Biochemist: One tyrosine stands out on this target, a glycolipid-binding protein from the bacterial family Chitinophagaceae. It sits in a loop, with three positively charged side chains of a designed 69-residue minibinder gathered around it. The sequences are these.

Target, possibly one domain of the protein: MKKKTVVWKGCYSNTTEYMELVRGESIIVRGHITGEEEGKPYYASYILHLNLQWEVQSVSVMMKSDESVELFFEKKPDGWFDKDGKALVTLKDCTDIDISLTPFTNTLPVRRLEMPRGATREITVLYFKLPEGEFYPMQQSYTNIDDRFYKYENIDGGYAAVLELDKDGIVVYYPGRWQRVFP

Starting binder: LKLLSREAGKRPPLKVKVLEADTEEEAIKKADEYEEKVKKKDPDIEVEARLYPAGKKWIAQQYLFKKKK

The predicted pose of the binder on its target:
């Protein structure tokens, strides 16, 4: 996979996402989201830089609505750092990211961990809560049910779903939240 | 088993839980048992489900809501 384009629509929200993934010496993912929340339109975008092992190197998130959100974090061997190079010590255990407005980030642990069928792995993600613009560590688990189907859970037990993925680990159907409409 | 309606799918649930089974019938049975257990503990909770296959498994995805007045 050198280049892939995916479009998702919200199942119960008036949202559409255009996502492009390009693989060269590294992996760059760009998502563009338009939508509506509580009657208010918004635009959001993200840029992920990943190494070829699907480890996050940096994340940029932007959202425009009534309020503007801009977040940038860089992952180094010793932790996460903001745009000014300040260490974010509370994020030290975060491995992957989870951006609330897109199903793309669910692909990250699936590709990075290479779980065998039946395996479960617990991780801590850097969670971006949008539109609020909050970010914090969140514990999650992923279970490979059957190669193209992964159970996703918040460790607190508040949410779980079984995601349908394509052969590249990119979401096809997130029950109740997102449906792929391209390809 | 009460299936999740489109209108209920728009509501934020209190909790969403996945139950796995090898057959559709078994998934329904697990979902019914889970609903009974939940309602016994808290009769103000309603449980609705999505039921779907996932490879060789069947999934009952249980949505818990506060009972409507």

Which residue is it, and what else does the binder hold?

Structural biologist: It is Y12 of the target, met by the binder's R6, K10 and R50. Nearby, the binder's first strand runs along target residues G158 to V162, with V16 pairing backbone to backbone with G158 and A160. The binder's V18, Y52, I59 and Q61 cover A160 to V162. All of this, structures and binding effects alike, is computed by a structure-prediction model that scores the interface; none of it is measured. Whether any design really binds is unknown.

Biochemist: Take the starting design as the baseline, then, and begin with R50E on the second strand. R50 hydrogen-bonds to the target's Y12 and packs against it. If that swap were made, would binding to the target suffer?

Structural biologist: No, predicted binding holds steady, and the baseline stays as it is. E50 only grazes Y12, Y173, P175 and G176, and the binder's Q61 loses its hydrogen bond to the backbone of A160. On the other side of the ledger, the binder's L4 now packs on Y12, which may make up for some of the loss.

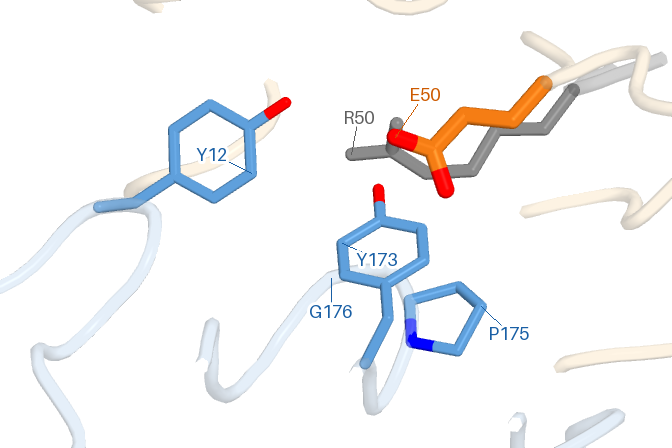
R50E near the target's Y12, Y173, P175 and G176, with the old side chain in gray, the new one in orange and the target in blue. The close-ups each come from a single predicted structure, whose polar contacts are dashed; the text counts only contacts that most of the models share.

Biochemist: Q61, on the third strand, uses its side chain to hydrogen-bond to the backbone of the target's A160, and it packs on A161. Q61N: good idea or bad idea for binding?

Structural biologist: Bad idea; binding is predicted to drop sharply, and the model finds no convincing placement for the variant. Asparagine carries the same amide on a shorter side chain, so it probably falls short of A160. The baseline is unchanged.

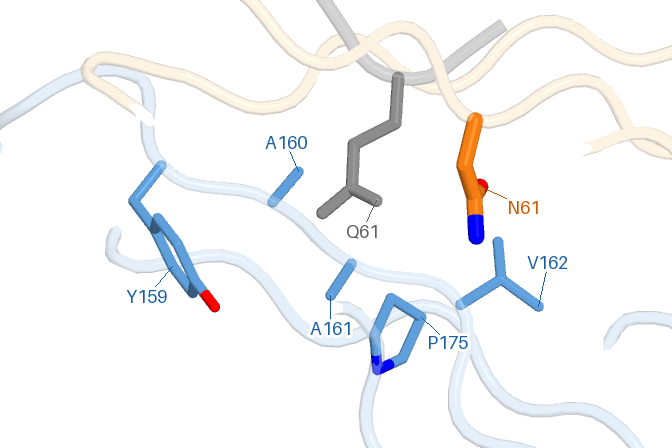
Q61N beside the target's Y159, A160, A161, V162 and P175.

Biochemist: Next, a double swap, R6L with L14V. R6 packs on the target's Y12 from the first helix, and L14, on the first strand, just brushes G158. Would the pair leave the binder binding the target any differently from the baseline?

Structural biologist: Yes, far more weakly, by prediction, so neither swap is kept. The model can't place this variant with confidence, which leaves no new contacts to read. Losing the arginine's charge beside Y12 may matter, but with two swaps made together the blame can't be assigned.

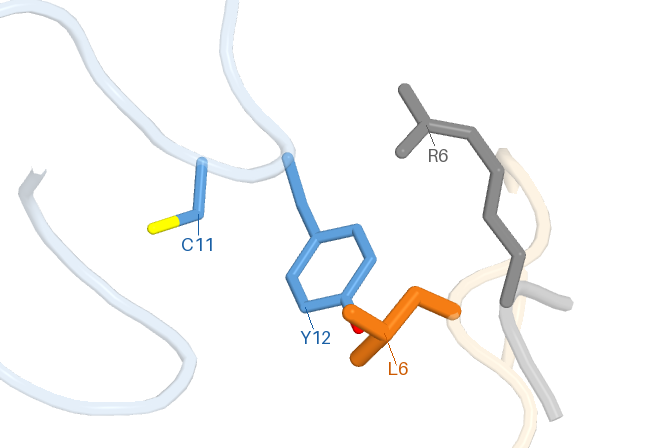
R6L, laid onto the earlier design's pose, near the target's C11 and Y12.

Biochemist: K15 sits on the first strand and packs on the target's G158. Is the K15S variant worse at binding than the baseline?

Structural biologist: Yes, much worse, according to the model, which again settles on no credible pose. Serine is far shorter than lysine and uncharged, so it likely gives up the cover over G158. This is a single swap, so the predicted loss belongs to it alone. The baseline stands.

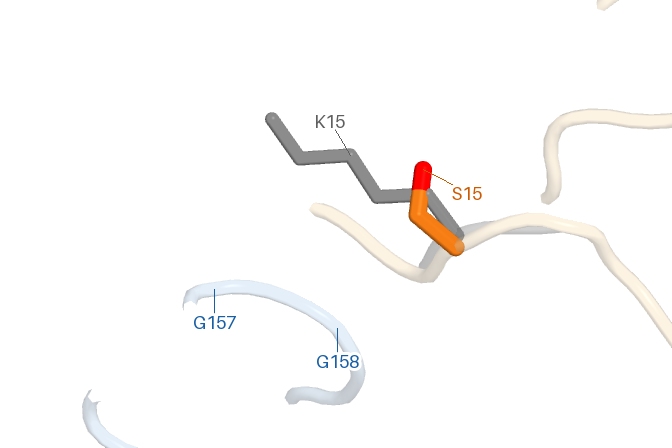
K15S, laid onto the earlier design's pose, near the target's G157 and G158.

Biochemist: Now Y52K together with Y63V. The side chain of Y52 hydrogen-bonds to the backbone of the target's V162 and packs on V162 and P175. Y63 only skims P175 and G176. Does binding get worse or better?

Structural biologist: Worse, most likely, and by a wide margin; the variant is set aside. No reliable arrangement emerges. Lysine swaps an aromatic ring for a flexible charged chain, a poor match for V162 and P175, though the pair doesn't show how much each swap costs.

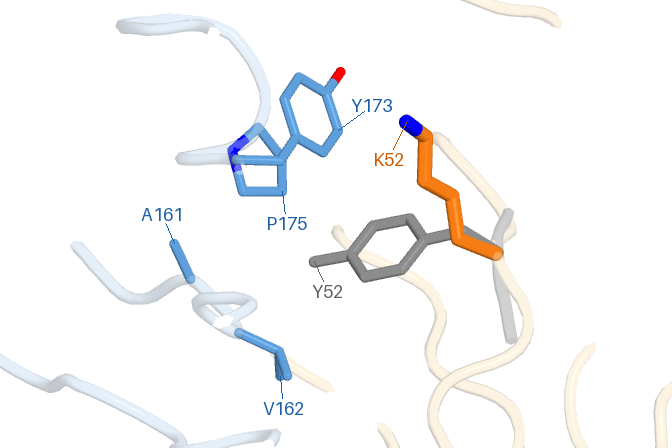
Y52K, laid onto the earlier design's pose, near the target's A161, V162, Y173 and P175.

Biochemist: Try Y52 on its own, with a gentler change: Y52F. The old contacts are the same, the hydrogen bond to the V162 backbone and the packing on V162 and P175. Assuming this variant were built, would it beat the baseline?

Structural biologist: Probably not; it is predicted to fall far short, with no dependable pose. Phenylalanine keeps the ring and loses only the hydroxyl, so the missing hydrogen bond to V162 is the likely reason. The baseline is still the starting design.

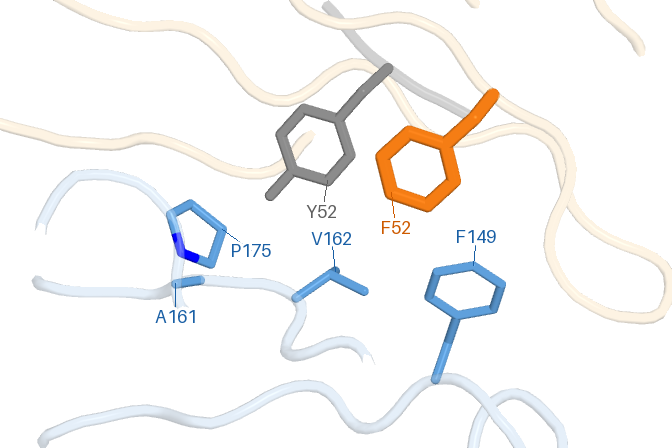
Y52F beside the target's F149, A161, V162 and P175.

Biochemist: Another pair, D32E and Y63F. D32, on the second helix, has no steady contact with the target, and Y63 barely meets P175 and G176. If both swaps were made, would binding suffer?

Structural biologist: No, binding is predicted to improve, and clearly so. This variant becomes the baseline. Neither new side chain holds a steady contact with the target. Elsewhere, the binder's R50 leaves Y12 and packs on P175, while K57 lets go of I145. Those contacts don't explain the gain, and it can't be divided between the two swaps.

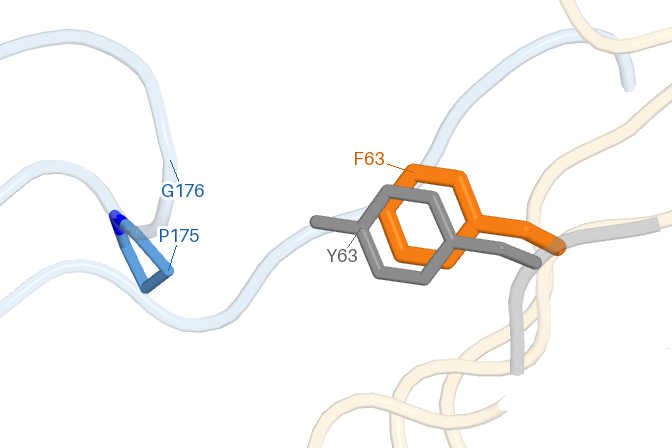
Y63F near the target's P175 and G176.

Biochemist: On that new baseline, I59 of the third strand packs on the target's V162. I59T: good or bad for binding?

Structural biologist: Bad; the predicted drop is steep, and the model offers no pose worth trusting. Threonine is smaller and more polar than isoleucine, so it is probably a poorer partner for greasy V162. The baseline doesn't move.

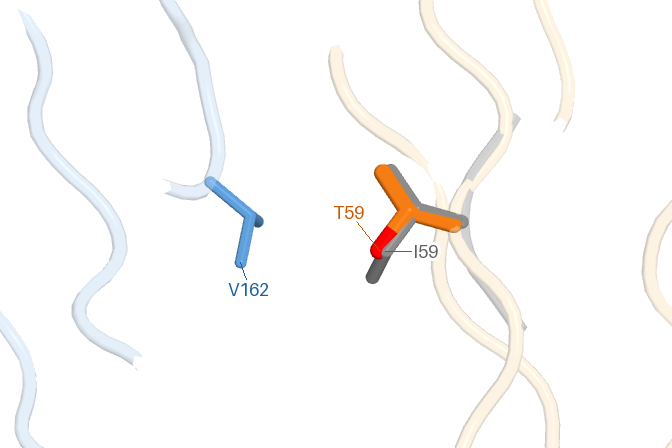
I59T, laid onto the earlier design's pose, near the target's V162.

Biochemist: K56 lies in the loop between the second and third strands, lightly touching the target's D146. Would K56D leave the binder binding any differently from the baseline?

Structural biologist: Yes, much more weakly, the model expects, and it cannot pin down a pose. The swap puts an acid close to the target's own acidic D146, so repulsion is the likely reason. The lysine stays.

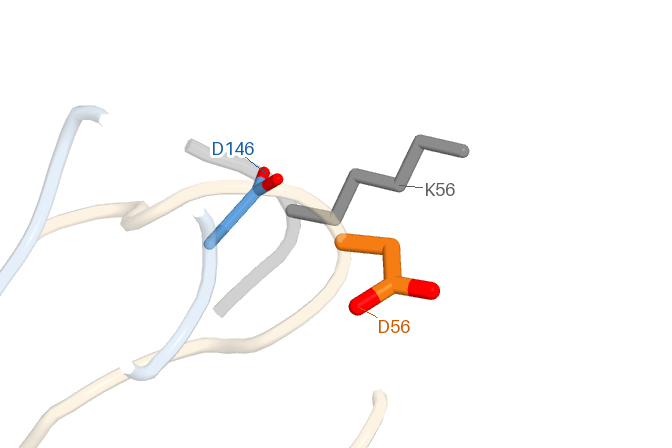
K56D beside the target's D146.

Biochemist: V18Y comes paired with Y52F. V18, on the first strand, packs on the target's K151, A160, A161 and V162, and Y52 has its usual hold on V162 and P175. Is this variant worse than the baseline?

Structural biologist: Yes, far worse, by prediction, with no interface the model will commit to. Y52F alone has already been predicted to be very costly, so the share due to V18Y is unclear. The tyrosine may simply be too large for the valine's place. Neither swap is kept.

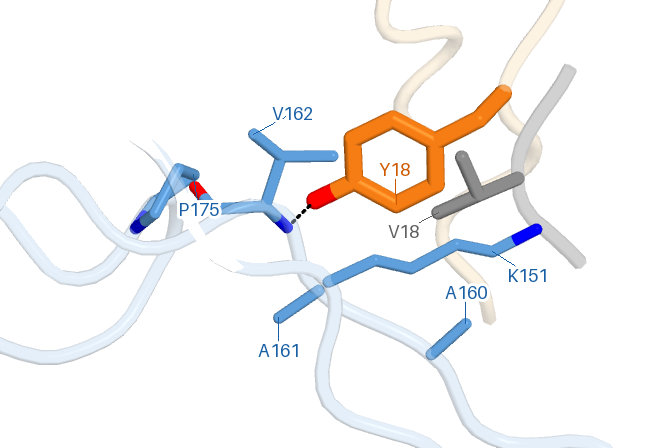
V18Y near the target's K151, A160, A161, V162 and P175.

Biochemist: Then R6I with V16L. R6 packs on the target's Y12, while V16 pairs its backbone with G158 and A160 and packs on Y159. Better or worse?

Structural biologist: Worse, most likely, and by a lot, so the baseline holds. The binder shifts on the target. I6 has no steady contact, and L16 still packs on Y159 and pairs with A160 but loses G158. The binder's K10 leaves Y12, and Y52 loses its hydrogen bond to V162. Isoleucine has no charge to offer Y12, which may contribute, but the pair hides each swap's share.

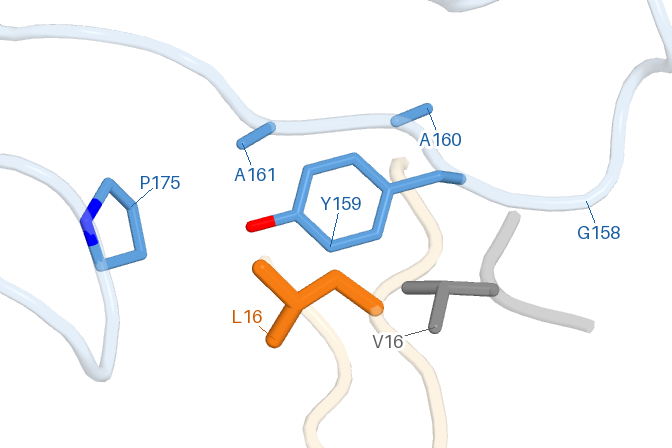
V16L near the target's G158, Y159, A160, A161 and P175.

Biochemist: Back to position 50. In the current baseline, R50 packs on the target's P175 and no longer on Y12. Assuming the R50L variant were built, would it beat the baseline?

Structural biologist: Most likely, yes, and by a large predicted margin. It is the new baseline. L50 packs on P175 as well, and an uncharged, greasy side chain probably suits that proline better than arginine does. Around it, the binder's L4 packs on Y12, R6 trades its packing on Y12 for a side-chain hydrogen bond to the backbone of C11, and V18 lets go of K151.

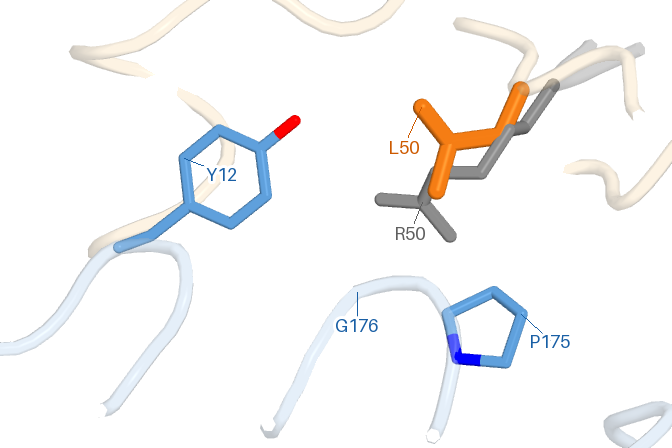
R50L near the target's Y12, P175 and G176.

Biochemist: With L50 in place, consider K15V plus I59V. K15 packs on the target's G158, and I59 on V162. Would binding suffer?

Structural biologist: Yes, severely, by prediction, and the baseline is kept. The pose shifts, V15 finds no steady contact, and V59 merely touches P175 and G176. The binder's V18 also loses V162. Both valines are smaller than the residues they replace, so they probably fill the interface less well, but the two effects can't be separated.

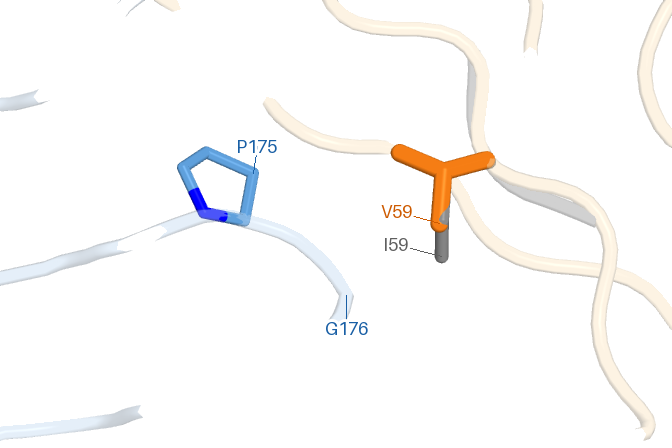
I59V near the target's P175 and G176, with the old binder laid onto the new pose.

Biochemist: R6F with Y52K, then. R6 now hydrogen-bonds through its side chain to the backbone of the target's C11, and Y52 does the same to V162, besides packing on V162 and P175. Good idea or bad?

Structural biologist: Bad; predicted binding falls steeply, and no pose is convincing. Phenylalanine's side chain cannot form the hydrogen bond to C11, and lysine lacks the ring that covers V162 and P175. Either could be to blame. The baseline remains.

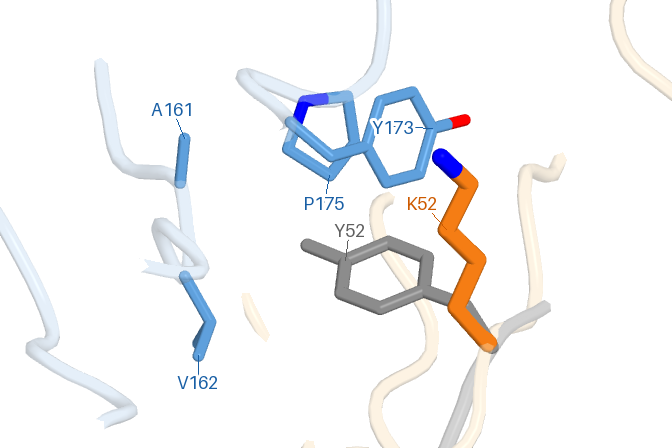
Y52K, laid onto the earlier design's pose, near the target's A161, V162, Y173 and P175.

Biochemist: K10Q and E20F go in together. K10 packs on the target's Y12 from the first helix, and E20, on the first strand, forms a salt bridge with K151. Any different from the baseline?

Structural biologist: No, essentially no different in the model's estimate, so the baseline stays. Q10 still packs on Y12 and adds a side-chain hydrogen bond to its backbone. F20 gives up the salt bridge but packs on I145, K151 and V162, which probably compensates. The binder's R6 packs on Y12 again, and V18 loses V162.

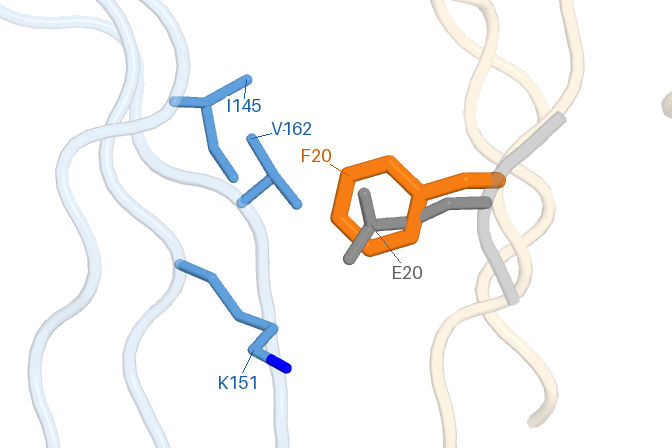
E20F near the target's I145, K151 and V162.

Biochemist: A54T and G55R are neighbors. A54, on the second strand, packs on the target's F149, and G55, in the loop after it, brushes D146 and F149. Is the double variant worse than the baseline?

Structural biologist: Yes, much worse, as predicted, and the model cannot place it reliably. Both new side chains are bulkier than the old ones, so crowding near F149 is a fair guess, with the split between them unknown. Neither is carried forward.

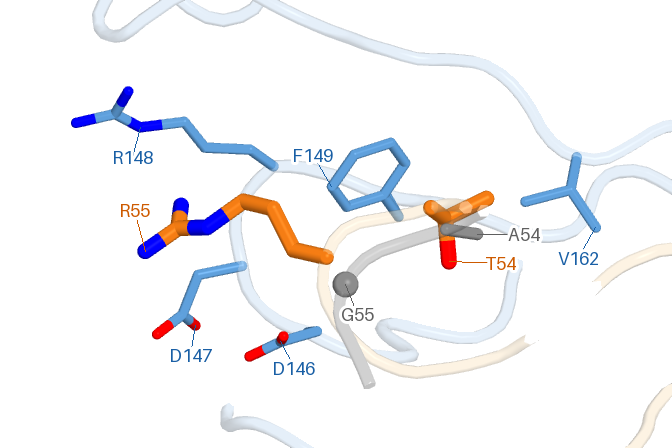
A54T and G55R, laid onto the earlier design's pose, near the target's D146, D147, R148, F149 and V162.

Biochemist: K10 again, this time alone, as K10R. The lysine packs on the target's Y12. Does binding get better or worse?

Structural biologist: Most likely neither, so the baseline is unchanged. R10 keeps the positive charge and the packing on Y12, and adds a hydrogen bond to the Y12 backbone and a salt bridge with the target's E36. The contacts don't explain why those additions bring no predicted gain.

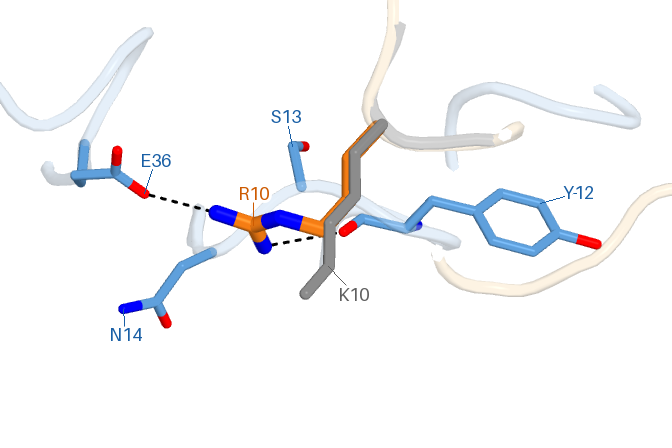
K10R near the target's Y12, S13, N14 and E36.

Biochemist: And G9S with L14F? G9, on the first helix, barely reaches the target's Y12, and L14 barely reaches G158. Would that variant beat the baseline?

Structural biologist: Probably not; it is predicted to fall far short. S9 does pack on Y12, but F14 has no steady contact and the binder's R6 loses its hydrogen bond to C11. The phenylalanine's bulk may be the trouble, though the pair leaves that open.

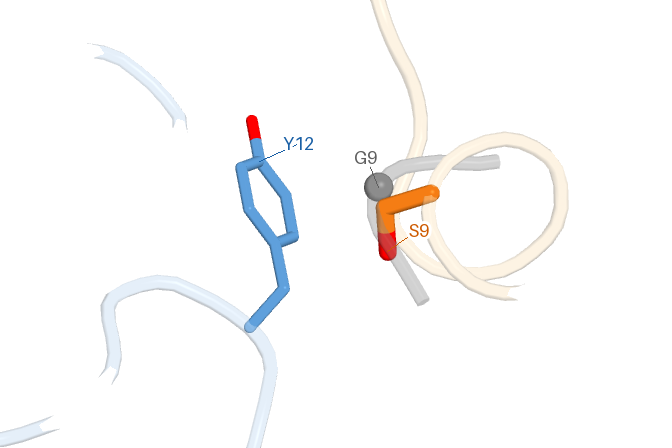
G9S beside the target's Y12.

Biochemist: Which design stands as the best overall?

Structural biologist: The one carrying D32E, Y63F and R50L, predicted to bind far more strongly than the starting design.

Final binder: LKLLSREAGKRPPLKVKVLEADTEEEAIKKAEEYEEKVKKKDPDIEVEALLYPAGKKWIAQQFLFKKKK

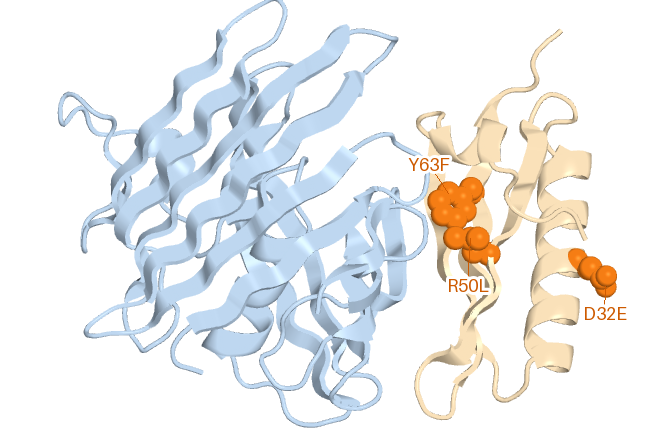
The whole final complex, with the target in pale blue, the binder in pale orange, and the side chains that differ from the start as orange spheres.

Biochemist: So what does this target want from a binder?

Structural biologist: The predictions favor a close fit along A160 to V162. Position 52 wants a tyrosine, ring and hydroxyl both, since losing the hydroxyl alone is predicted to be very costly. Position 61 wants glutamine's full length to reach the A160 backbone. Position 59 wants a greasy side chain on V162; threonine fails in the model, and valine fails alongside K15V. Position 15 wants a long side chain such as lysine over G158, as serine is predicted to do badly.

At position 50, leucine against P175 is favored over arginine, while glutamate in the starting design brought no gain. Around Y12, position 10 is forgiving: arginine is predicted to match lysine, and so is glutamine when paired with E20F. That same pair suggests that the salt bridge to K151 can be traded for aromatic packing. R6 looks worth keeping, because every greasy replacement came with a large predicted loss, though always beside another swap.

What to avoid most clearly is an acid at position 56, facing D146. Changes at V16, V18, A54, G55, G9 and L14 also look risky, but each was seen only in combination, so that caution is weaker. D32E and Y63F are worth keeping as a pair, for a predicted benefit the contacts do not explain.